Minibinder mutants against a gammaproteobacterial immunoglobulin-like domain

The site posed the problem of gripping a surface with little exposed hydrocarbon. The target, an immunoglobulin-like domain-containing protein from Gammaproteobacteria, offered threonine-rich strands bordered by largely polar loops, and such groups give up contact with water when a binder covers them. The starting binder was an 81-residue minibinder that met this surface with two helices and the loop between them. Every structure and outcome here was computed, and none was measured.

Target sequence: TGNQGDQVLVTITADQTTVAENVKPTFTVQINKALANDLVVTLSNNAQVTIKAGQTAVSYEHAAQGDDVYKDSGEISLGIKSAADAGGRTFENLQLGGEASVK

Starting binder sequence: SAAMLRSNLQTNVAFIRNLIPYARETLTPEAIEKNVATYEKIVRRLRKNVVGDDKEINRLFAELEGLIAELKRIAAAKRAQ

Here is the predicted structure of the unmutated complex.
Amino acid sequence: TGNQGDQVLVTITADQTTVAENVKPTFTVQINKALANDLVVTLSNNAQVTIKAGQTAVSYEHAAQGDDVYKDSGEISLGIKSAADAGGRTFENLQLGGEASVK
Amino acid sequence: SAAMLRSNLQTNVAFIRNLIPYARETLTPEAIEKNVATYEKIVRRLRKNVVGDDKEINRLFAELEGLIAELKRIAAAKRAQ
């Protein structure tokens, strides 16, 4: 809720609402403005994706449900754990978006 | 769901709109073209979620594709300089 115009917002969205069990779901990790340095985003499953300098989006392909431990309903949910530039520095105005899910 | 697809499209439209002035001011044509390739992949993936003929979803895809085309025009203009 604050100064949205100055804030760097990192979001994750699911590209599909559902996938078949043998299909790898894809997620899109995005920022609301391009940065001068690479941004390394750590997801809740500890995977890392990099949004390269000058870009605002990167795709993440998750393992198919058939490769995972048994879970309720087969839902895959990912959130953003952290984000930092390539030098490990954080941003004063960084905001992390909520979770995304694929059933 | 149609609501999730609509929300994803709205997010993409908003973010690529923010990219356009930065692309004009700062990005090389090569960097712009990388963004175009990424958004084209995103569009292809999101289109797989379309069920039926939803007028608002169609409008959002058209808007998103129009913004991608604008990035292409910016890159082309920069290459011509």
């Amino acid at each position: 809720t604050g100064n949205q115009g100055d804030q760097v917002l990192v979001t994750i969205t699911a590209d599909q609402t559902t996938v078949a069990e043998n299909v790898k779901p894809t997620f899109t990790v995005q920022i609301n403005k391009a940065l001068a340095n690479d941004l390394v985003v750590t997801l809740s499953n500890n995977a890392q994706v990099t949004i390269k300098a000058g870009q605002t989006a990167v795709s993440y392909e998750h393992a198919a449900q058939g490769d995972d431990v048994y879970k309720d309903s087969g839902e895959i949910s990912l959130g953003i754990k952290s984000a930092a530039d390539a030098g490990g520095r954080t941003f004063e105005n960084l905001q992390l978006g909520g979770e995304a899910s694929v059933k | 769901s149609a609501a999730m697809l609509r929300s994803n499209l709205q997010t993409n439209v908003a973010f690529i709109r923010n990219l356009i002035p930065y692309a004009r001011e700062t990005l090389t044509p090569e960097a712009i073209e990388k963004n175009v390739a990424t958004y084209e992949k995103i569009v292809r993936r999101l289109r797989k979620n379309v069920v039926g003929d939803d007028k608002e979803i169609n409008r959002l895809f058209a808007e998103l594709e129009g913004l991608i085309a604008e990035l292409k025009r910016i890159a082309a203009a920069k290459r011509a300089q």

Each mutant was made from, and compared with, the parent sequence, meaning the best design up to that point.

1. Asn18 to Ile changed a helix 1 residue that hydrogen-bonded to the backbone of target Asn32. The variant was annotated in the prediction as strongly affinity-lowering. No reliable bound arrangement emerged. The isoleucine side chain cannot form hydrogen bonds, so the loss of that backbone contact was a likely cause.

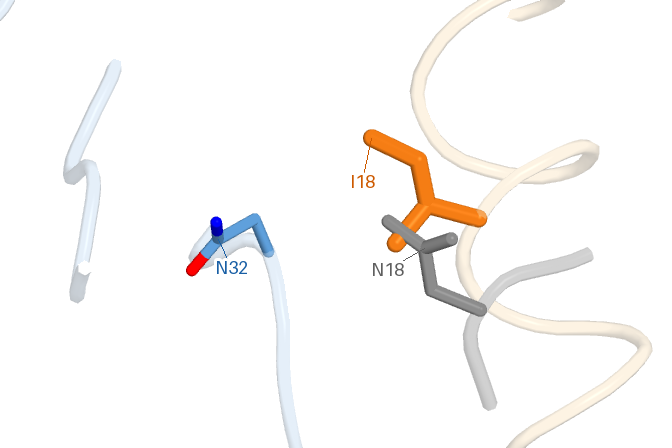
Binder Asn18 to Ile beside target Asn32, with the old side chain in gray, the new one in orange and the target in blue. Here and below, any dashes link polar atoms that lie close in one sampled model; only those that persist from model to model count as bonds in the text.

2. Asn49 to Tyr replaced a helix 2 amide that hydrogen-bonded to the backbone of target Asp15 and rested against target Gln16. Predicted binding deteriorated sharply versus the parent sequence. The mutant could not be placed with confidence, perhaps because a large ring could not sit as close to the target loop as the short amide had.

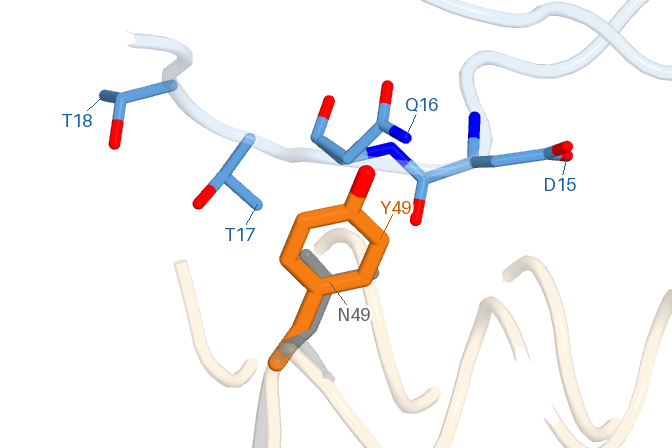
Binder Asn49 to Tyr, laid onto the parent's pose, with target Asp15, Gln16, Thr17 and Thr18.

3. Phe15 to Gly in helix 1 was paired with Leu27 to Val in the loop. The phenyl ring had covered target Leu9, Thr11, Gln30, Ile31 and Asn32, and the leucine had touched target Gly54. This variant was predicted to lose much of its affinity. Its position on the target was uncertain. Lost packing and glycine's tendency to loosen a helix were plausible causes, but the two mutations could not be separated.

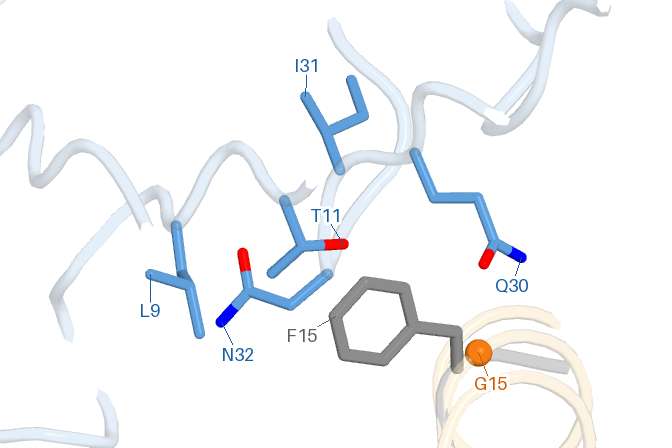
Binder Phe15 to Gly, laid onto the parent's pose, with target Leu9, Thr11, Gln30, Ile31 and Asn32.

4. Asn18 to His put an imidazole in place of the amide that bonded to the backbone of target Asn32. The computed annotation was affinity-lowering. No dependable complex was obtained. Histidine can form hydrogen bonds, which may explain why it fared less badly than isoleucine, but its ring probably could not reproduce asparagine's geometry.

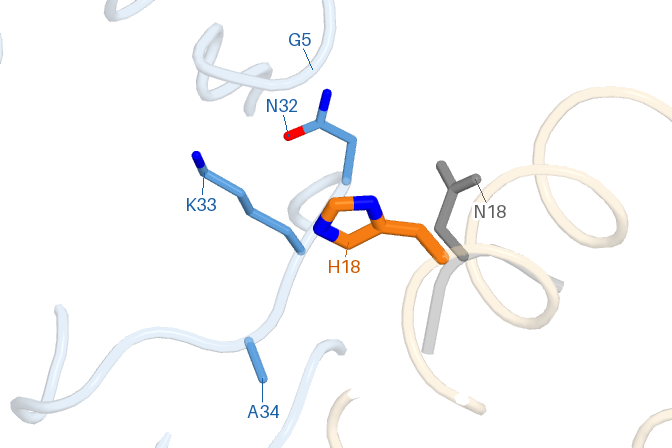
Binder Asn18 to His near target Gly5, Asn32, Lys33 and Ala34.

5. Asn12 to His altered a helix 1 residue that hydrogen-bonded to target Gln30. Predicted binding improved greatly over the parent sequence. The histidine kept that bond, added one to target Thr13 and lay against target Thr28. Its ring apparently suited these strands by supplying a flat packing surface while still pairing with polar groups. This mutant became the parent sequence.

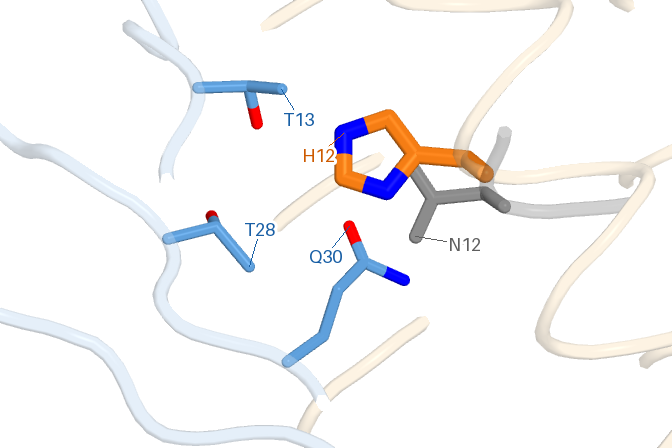
Binder Asn12 to His with target Thr13, Thr28 and Gln30.

6. Leu27 to Gly was combined with Arg45 to Glu in helix 2. The leucine had touched target Gly54, while the arginine had formed a salt bridge with target Asp15, contacted target Thr26 and hydrogen-bonded to target Ser59. The variant lost a great deal of modelled affinity. No trustworthy pose was found. A carboxylate facing target Asp15 would probably be repelled, although a more flexible binder loop could also have contributed.

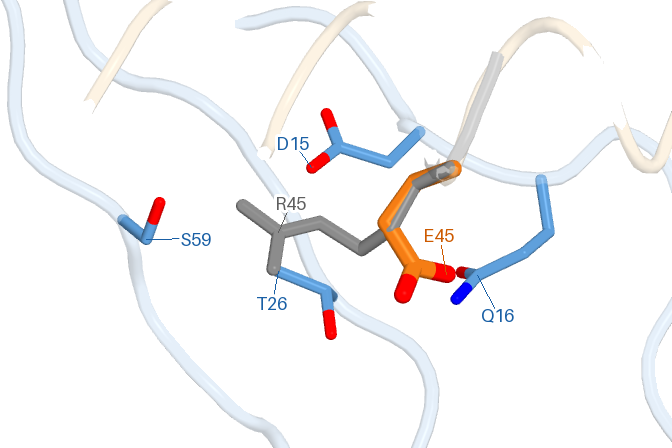
Binder Arg45 to Glu, laid onto the parent's pose, with target Asp15, Gln16, Thr26 and Ser59.

7. Phe15 to Gln exchanged the ring lying over target Leu9, Thr11 and Gln30 through Asn32 for a flexible amide. The prediction marked the variant as strongly affinity-lowering. Its binding mode was unresolved. Glutamine may have given up the ring's packing without settling into a useful contact of its own.

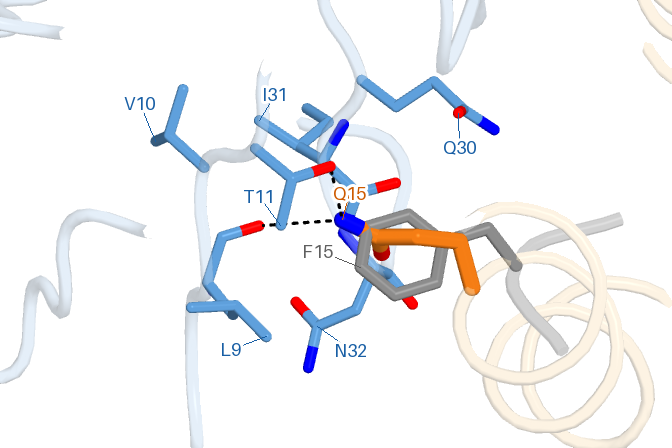
Binder Phe15 to Gln with target Leu9, Val10, Thr11, Gln30, Ile31 and Asn32.

8. Asn49 to Ser shortened a side chain that, in this parent sequence, hydrogen-bonded to the backbones of target Asp15 and Thr17 and touched target Gln16 and Thr17. Computed binding fell far below that of the parent sequence. The complex was too uncertain to interpret. With both a larger and a smaller polar residue disfavored, this target loop seemed to need the reach and the paired donor and acceptor of asparagine.

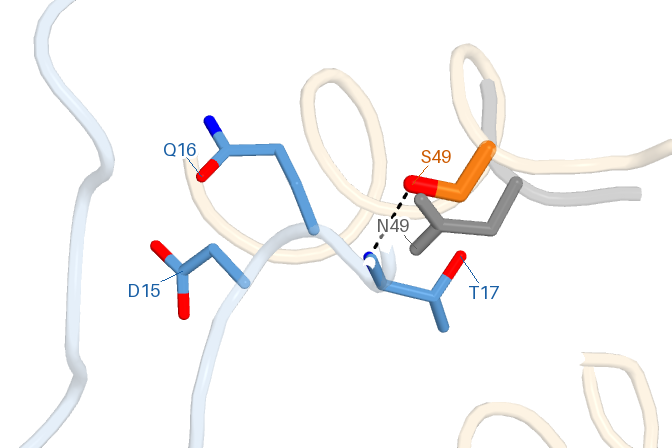
Binder Asn49 to Ser beside target Asp15, Gln16 and Thr17.

9. Asn8 to Met and His12 to Tyr were made together in helix 1. The asparagine had touched target Thr13 and bonded to the backbone of target Ala14, and the histidine had engaged target Thr13, Thr28 and Gln30. The variant was predicted to lose affinity. Methionine spread over target Thr13 and Asp15 through Thr17, while tyrosine contacted the histidine's former partners and hydrogen-bonded to target Asp15 and Thr28. Binder Tyr39 gained a bond to target Gln30, but the bonds from binder positions 8 and 18 to the target backbone disappeared, which may have outweighed the gains.

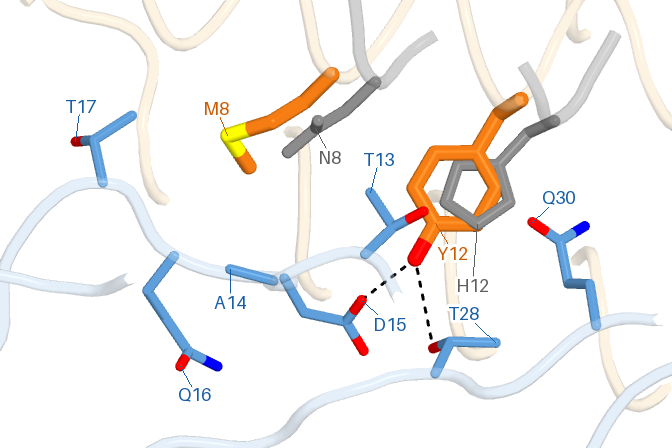
Binder His12 to Tyr and Asn8 to Met with target Thr13 through Thr17, Thr28 and Gln30.

10. Asn35 to Ser changed a helix 2 residue that hydrogen-bonded to the backbones of target Gly54 and Thr56 and leaned on target Gln55. The variant was annotated as severely lowering predicted affinity. It had no well-defined placement on the target. Serine's hydroxyl probably could not span the backbone groups that the amide had bridged.

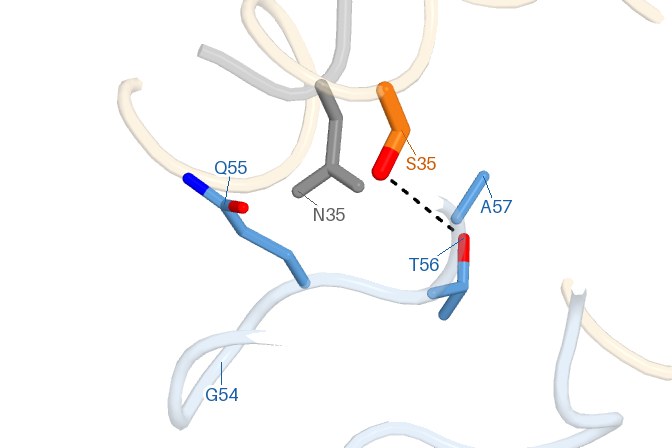
Binder Asn35 to Ser with target Gly54, Gln55, Thr56 and Ala57.

11. Arg45 to Leu removed the charge paired with target Asp15 from a side chain that also reached target Thr26 and Ser59. Modelled binding deteriorated steeply versus the parent sequence. No convincing complex resulted. Leucine could supply neither the salt bridge nor the hydrogen bond, suggesting that hydrocarbon alone was a poor match for this acidic spot.

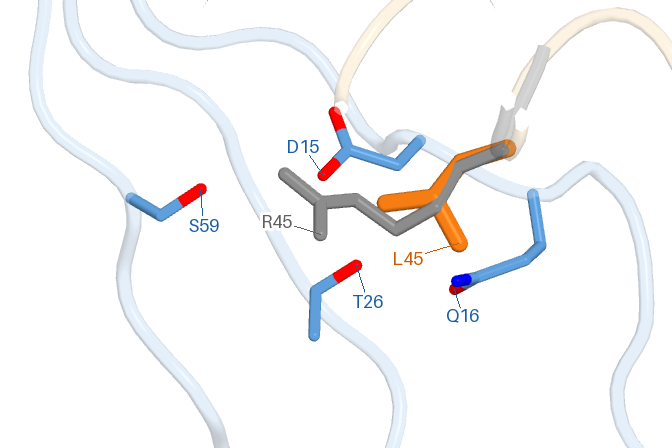
Binder Arg45 to Leu with target Asp15, Gln16, Thr26 and Ser59.

12. Tyr22 to Leu replaced a helix 1 ring that rested on target Ala34. The variant suffered a large loss of predicted affinity. Leucine touched target Lys33 and Ala34, binder Thr11 met target Thr13, and binder Tyr39 bonded to target Gln30. However, binder Asn8 lost its packing against target Thr13, and binder Asn18 lost its bond to the target Asn32 backbone. The leucine may have changed how helix 1 was seated.

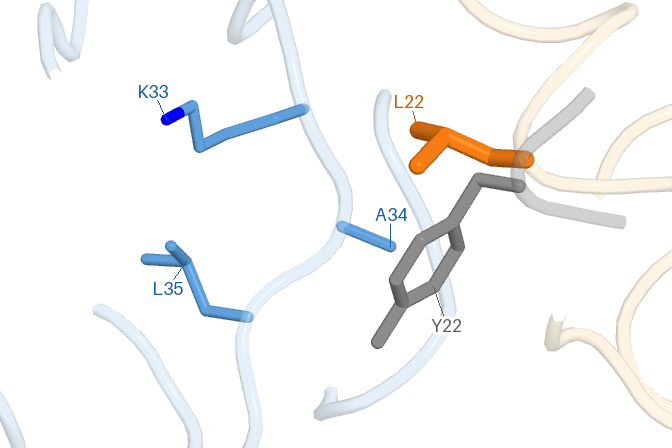
Binder Tyr22 to Leu near target Lys33, Ala34 and Leu35.

13. Phe15 to Gln was paired with Leu27 to Lys, changing both the ring over target Leu9, Thr11 and Gln30 through Asn32 and the loop contact with target Gly54. The computed annotation was strongly affinity-lowering. The binder's placement was unreliable. The glutamine had already been very costly alone, so the result suggested only that lysine could not rescue it.

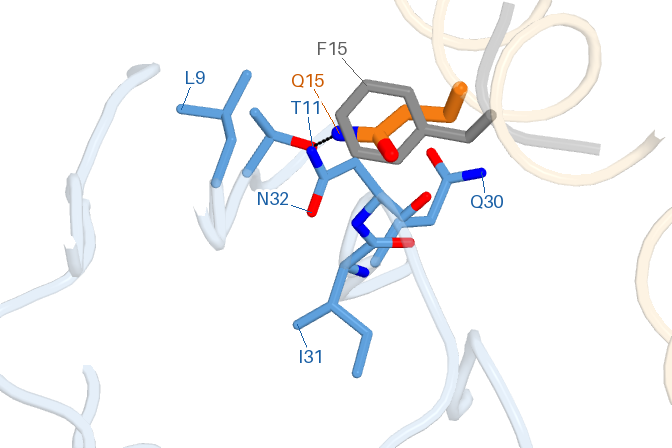
Binder Phe15 to Gln with target Leu9, Thr11, Gln30, Ile31 and Asn32.

14. Thr38 to Ile and Arg45 to Lys both lay in helix 2, where the threonine had touched target Ala57 and the arginine had engaged target Asp15, Thr26 and Ser59. Predicted binding was far weaker than for the parent sequence. Isoleucine kept the alanine contact, and lysine kept the salt bridge but hydrogen-bonded to target Thr26 instead of Ser59. Binder Thr11 and Tyr22 gained contacts, while binder Asn8 lost its packing and binder Asn18 its backbone bond. Positive charge alone may have been insufficient, though the isoleucine could have shared the blame.

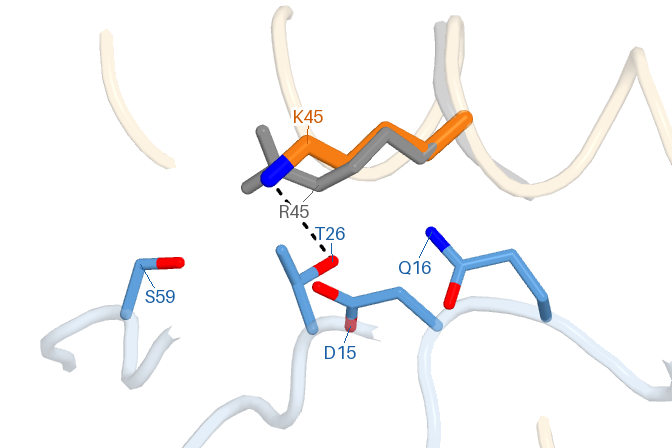
Binder Arg45 to Lys with target Asp15, Gln16, Thr26 and Ser59.

15. Phe15 to Thr put a small, branched side chain in place of the ring spanning target Leu9, Thr11 and Gln30 through Asn32. The variant was predicted to gain affinity. Threonine sat against target Gln30 and Thr56, and binder Tyr39 gained a hydrogen bond to that glutamine. Binder His12 now pressed against it too, while losing its bond to target Thr13. The phenyl ring was thus dispensable, and a compact residue may have let the helices settle in a way that glutamine or glycine did not. The mutation was carried forward with His12.

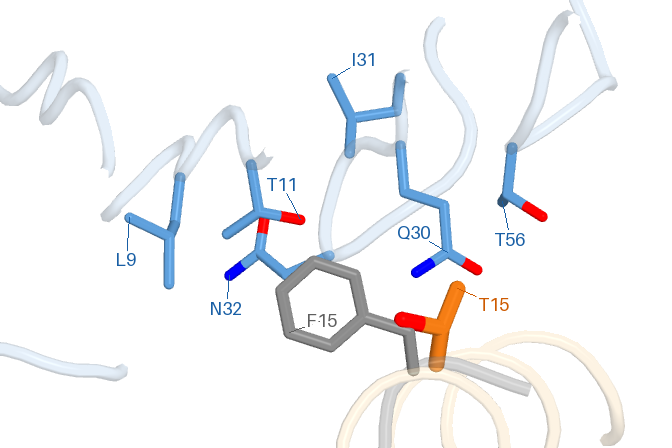
Binder Phe15 to Thr with target Leu9, Thr11, Gln30 through Asn32, and Thr56.

16. His12 to Asn was combined with Thr38 to Met. The histidine had contacted target Thr28 and Gln30, hydrogen-bonding to the latter, and the threonine had touched target Ala57. The prediction classed this variant as strongly affinity-lowering. Asparagine kept only the hydrogen bond, methionine still met the alanine, and binder Thr15 and Tyr39 lost their contacts with target Gln30. Removal of the imidazole was a likely cause given mutant 5, but it was not isolated here.

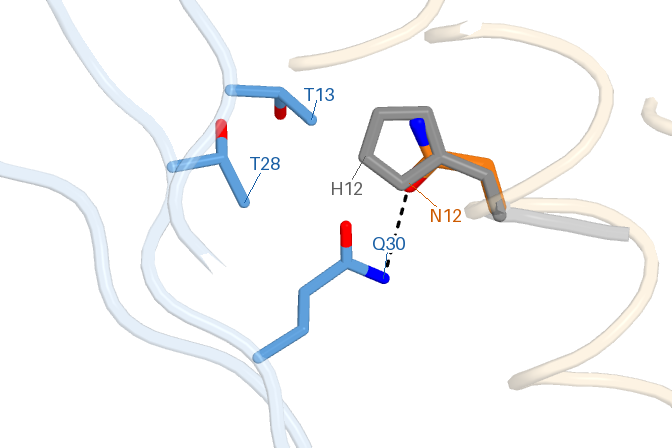
Binder His12 to Asn with target Thr13, Thr28 and Gln30.

17. Thr38 to Glu introduced a longer, acidic side chain at the contact with target Ala57. Expected binding deteriorated versus the parent sequence. Glutamate retained that contact and added hydrogen bonds to the backbone and side chain of target Ser59, so the contacts did not explain the result. The cost of stripping water from a carboxylate was one possibility.

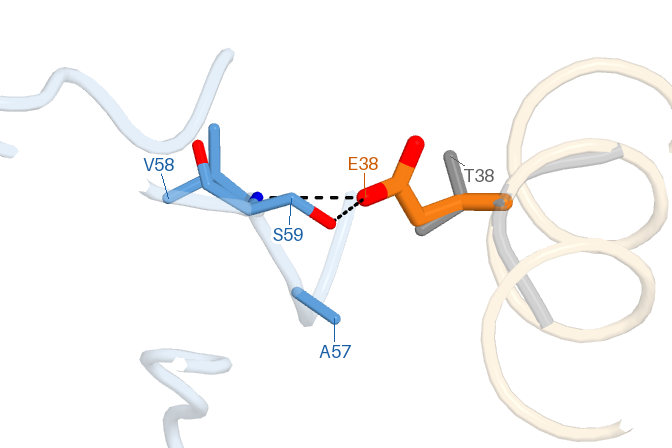
Binder Thr38 to Glu with target Ala57, Val58 and Ser59.

18. Leu27 to His changed only the loop residue that touched target Gly54. The variant lost much of its computed affinity. Histidine lay against target Ala34 instead and bonded to its backbone. Binder Met4 and Thr11 gained contacts, but binder His12, Thr15 and Tyr22 lost their packing against target Gln30, Thr56 and Ala34, respectively. The new loop contact may have drawn helix 1 into a poorer position.

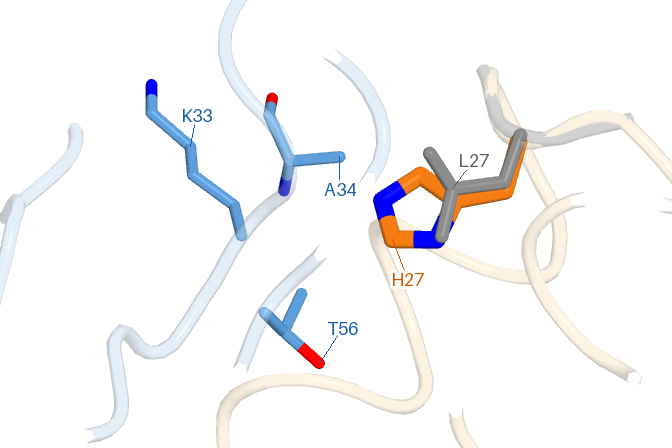
Binder Leu27 to His, with the old binder laid onto the new pose, near target Lys33, Ala34 and Thr56.

19. Leu19 to Tyr and Tyr22 to Gln changed neighboring turns of helix 1, which had touched target Thr56 and Ala34, respectively. The variant was annotated in the prediction as affinity-enhancing. The new tyrosine contacted both residues and hydrogen-bonded to the target Gly54 backbone, while glutamine touched target Ala34 and bonded to its backbone. The backbones of binder Ala31 and Asn35 gained bonds to target Gln55, and binder Asn35 added one to target Thr56. Binder Leu27 and Asn35 released target Gly54, and binder His12 lost its packing against target Gln30. Better pairing with both target loops probably helped, though neither mutation could be credited alone. Both were kept.

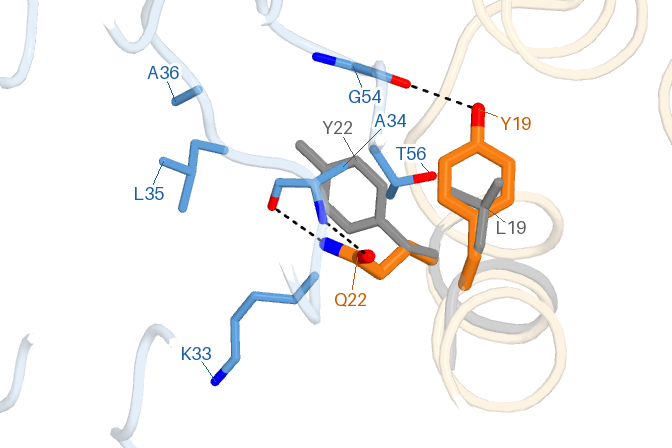
Binder Leu19 to Tyr and Tyr22 to Gln with target Lys33 through Ala36, Gly54 and Thr56.

Mutant 19 was the best design overall, carrying Asn12 to His, Phe15 to Thr, Leu19 to Tyr and Tyr22 to Gln. Its interface was modelled with confidence, and its predicted binding was far better than that of the starting binder.

Final binder sequence: SAAMLRSNLQTHVATIRNYIPQARETLTPEAIEKNVATYEKIVRRLRKNVVGDDKEINRLFAELEGLIAELKRIAAAKRAQ

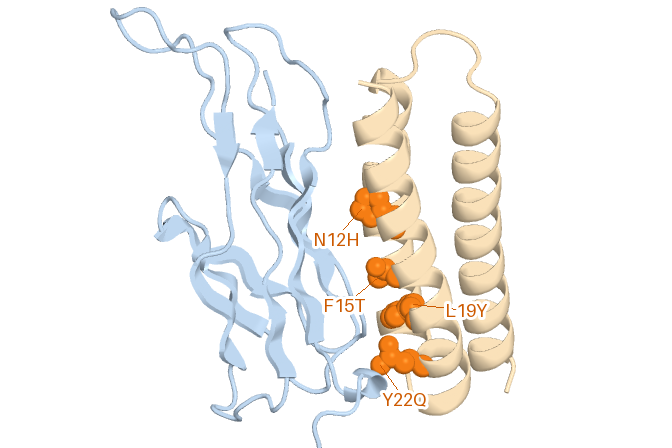
The final complex, with the target in pale blue, the binder in pale orange and the side chains that differ from the start as orange spheres.

The predictions favored a binder that met the target's loop backbones with short amides, namely binder Asn18, Asn35 and Asn49, where every replacement tried did worse. They also favored arginine at binder position 45, bridging target Asp15 and Ser59, histidine at 12 against target Thr28 and Gln30, and a compact threonine at 15. Tyrosine at binder position 19 and glutamine at 22 were favored as a pair, combining packing with further backbone hydrogen bonds. Binder Asn8, Leu27 and Thr38 were best left unchanged, although that evidence came partly, and for Asn8 entirely, from double mutants.

The predictions argued against resizing the backbone-binding asparagines, removing the charge opposite target Asp15, or giving the binder glutamine at 15, leucine at 22, histidine at 27 or glutamate at 38. Extra contacts alone were a poor guide on this polar surface, where the favored designs added close packing while keeping the three asparagines and the arginine engaged.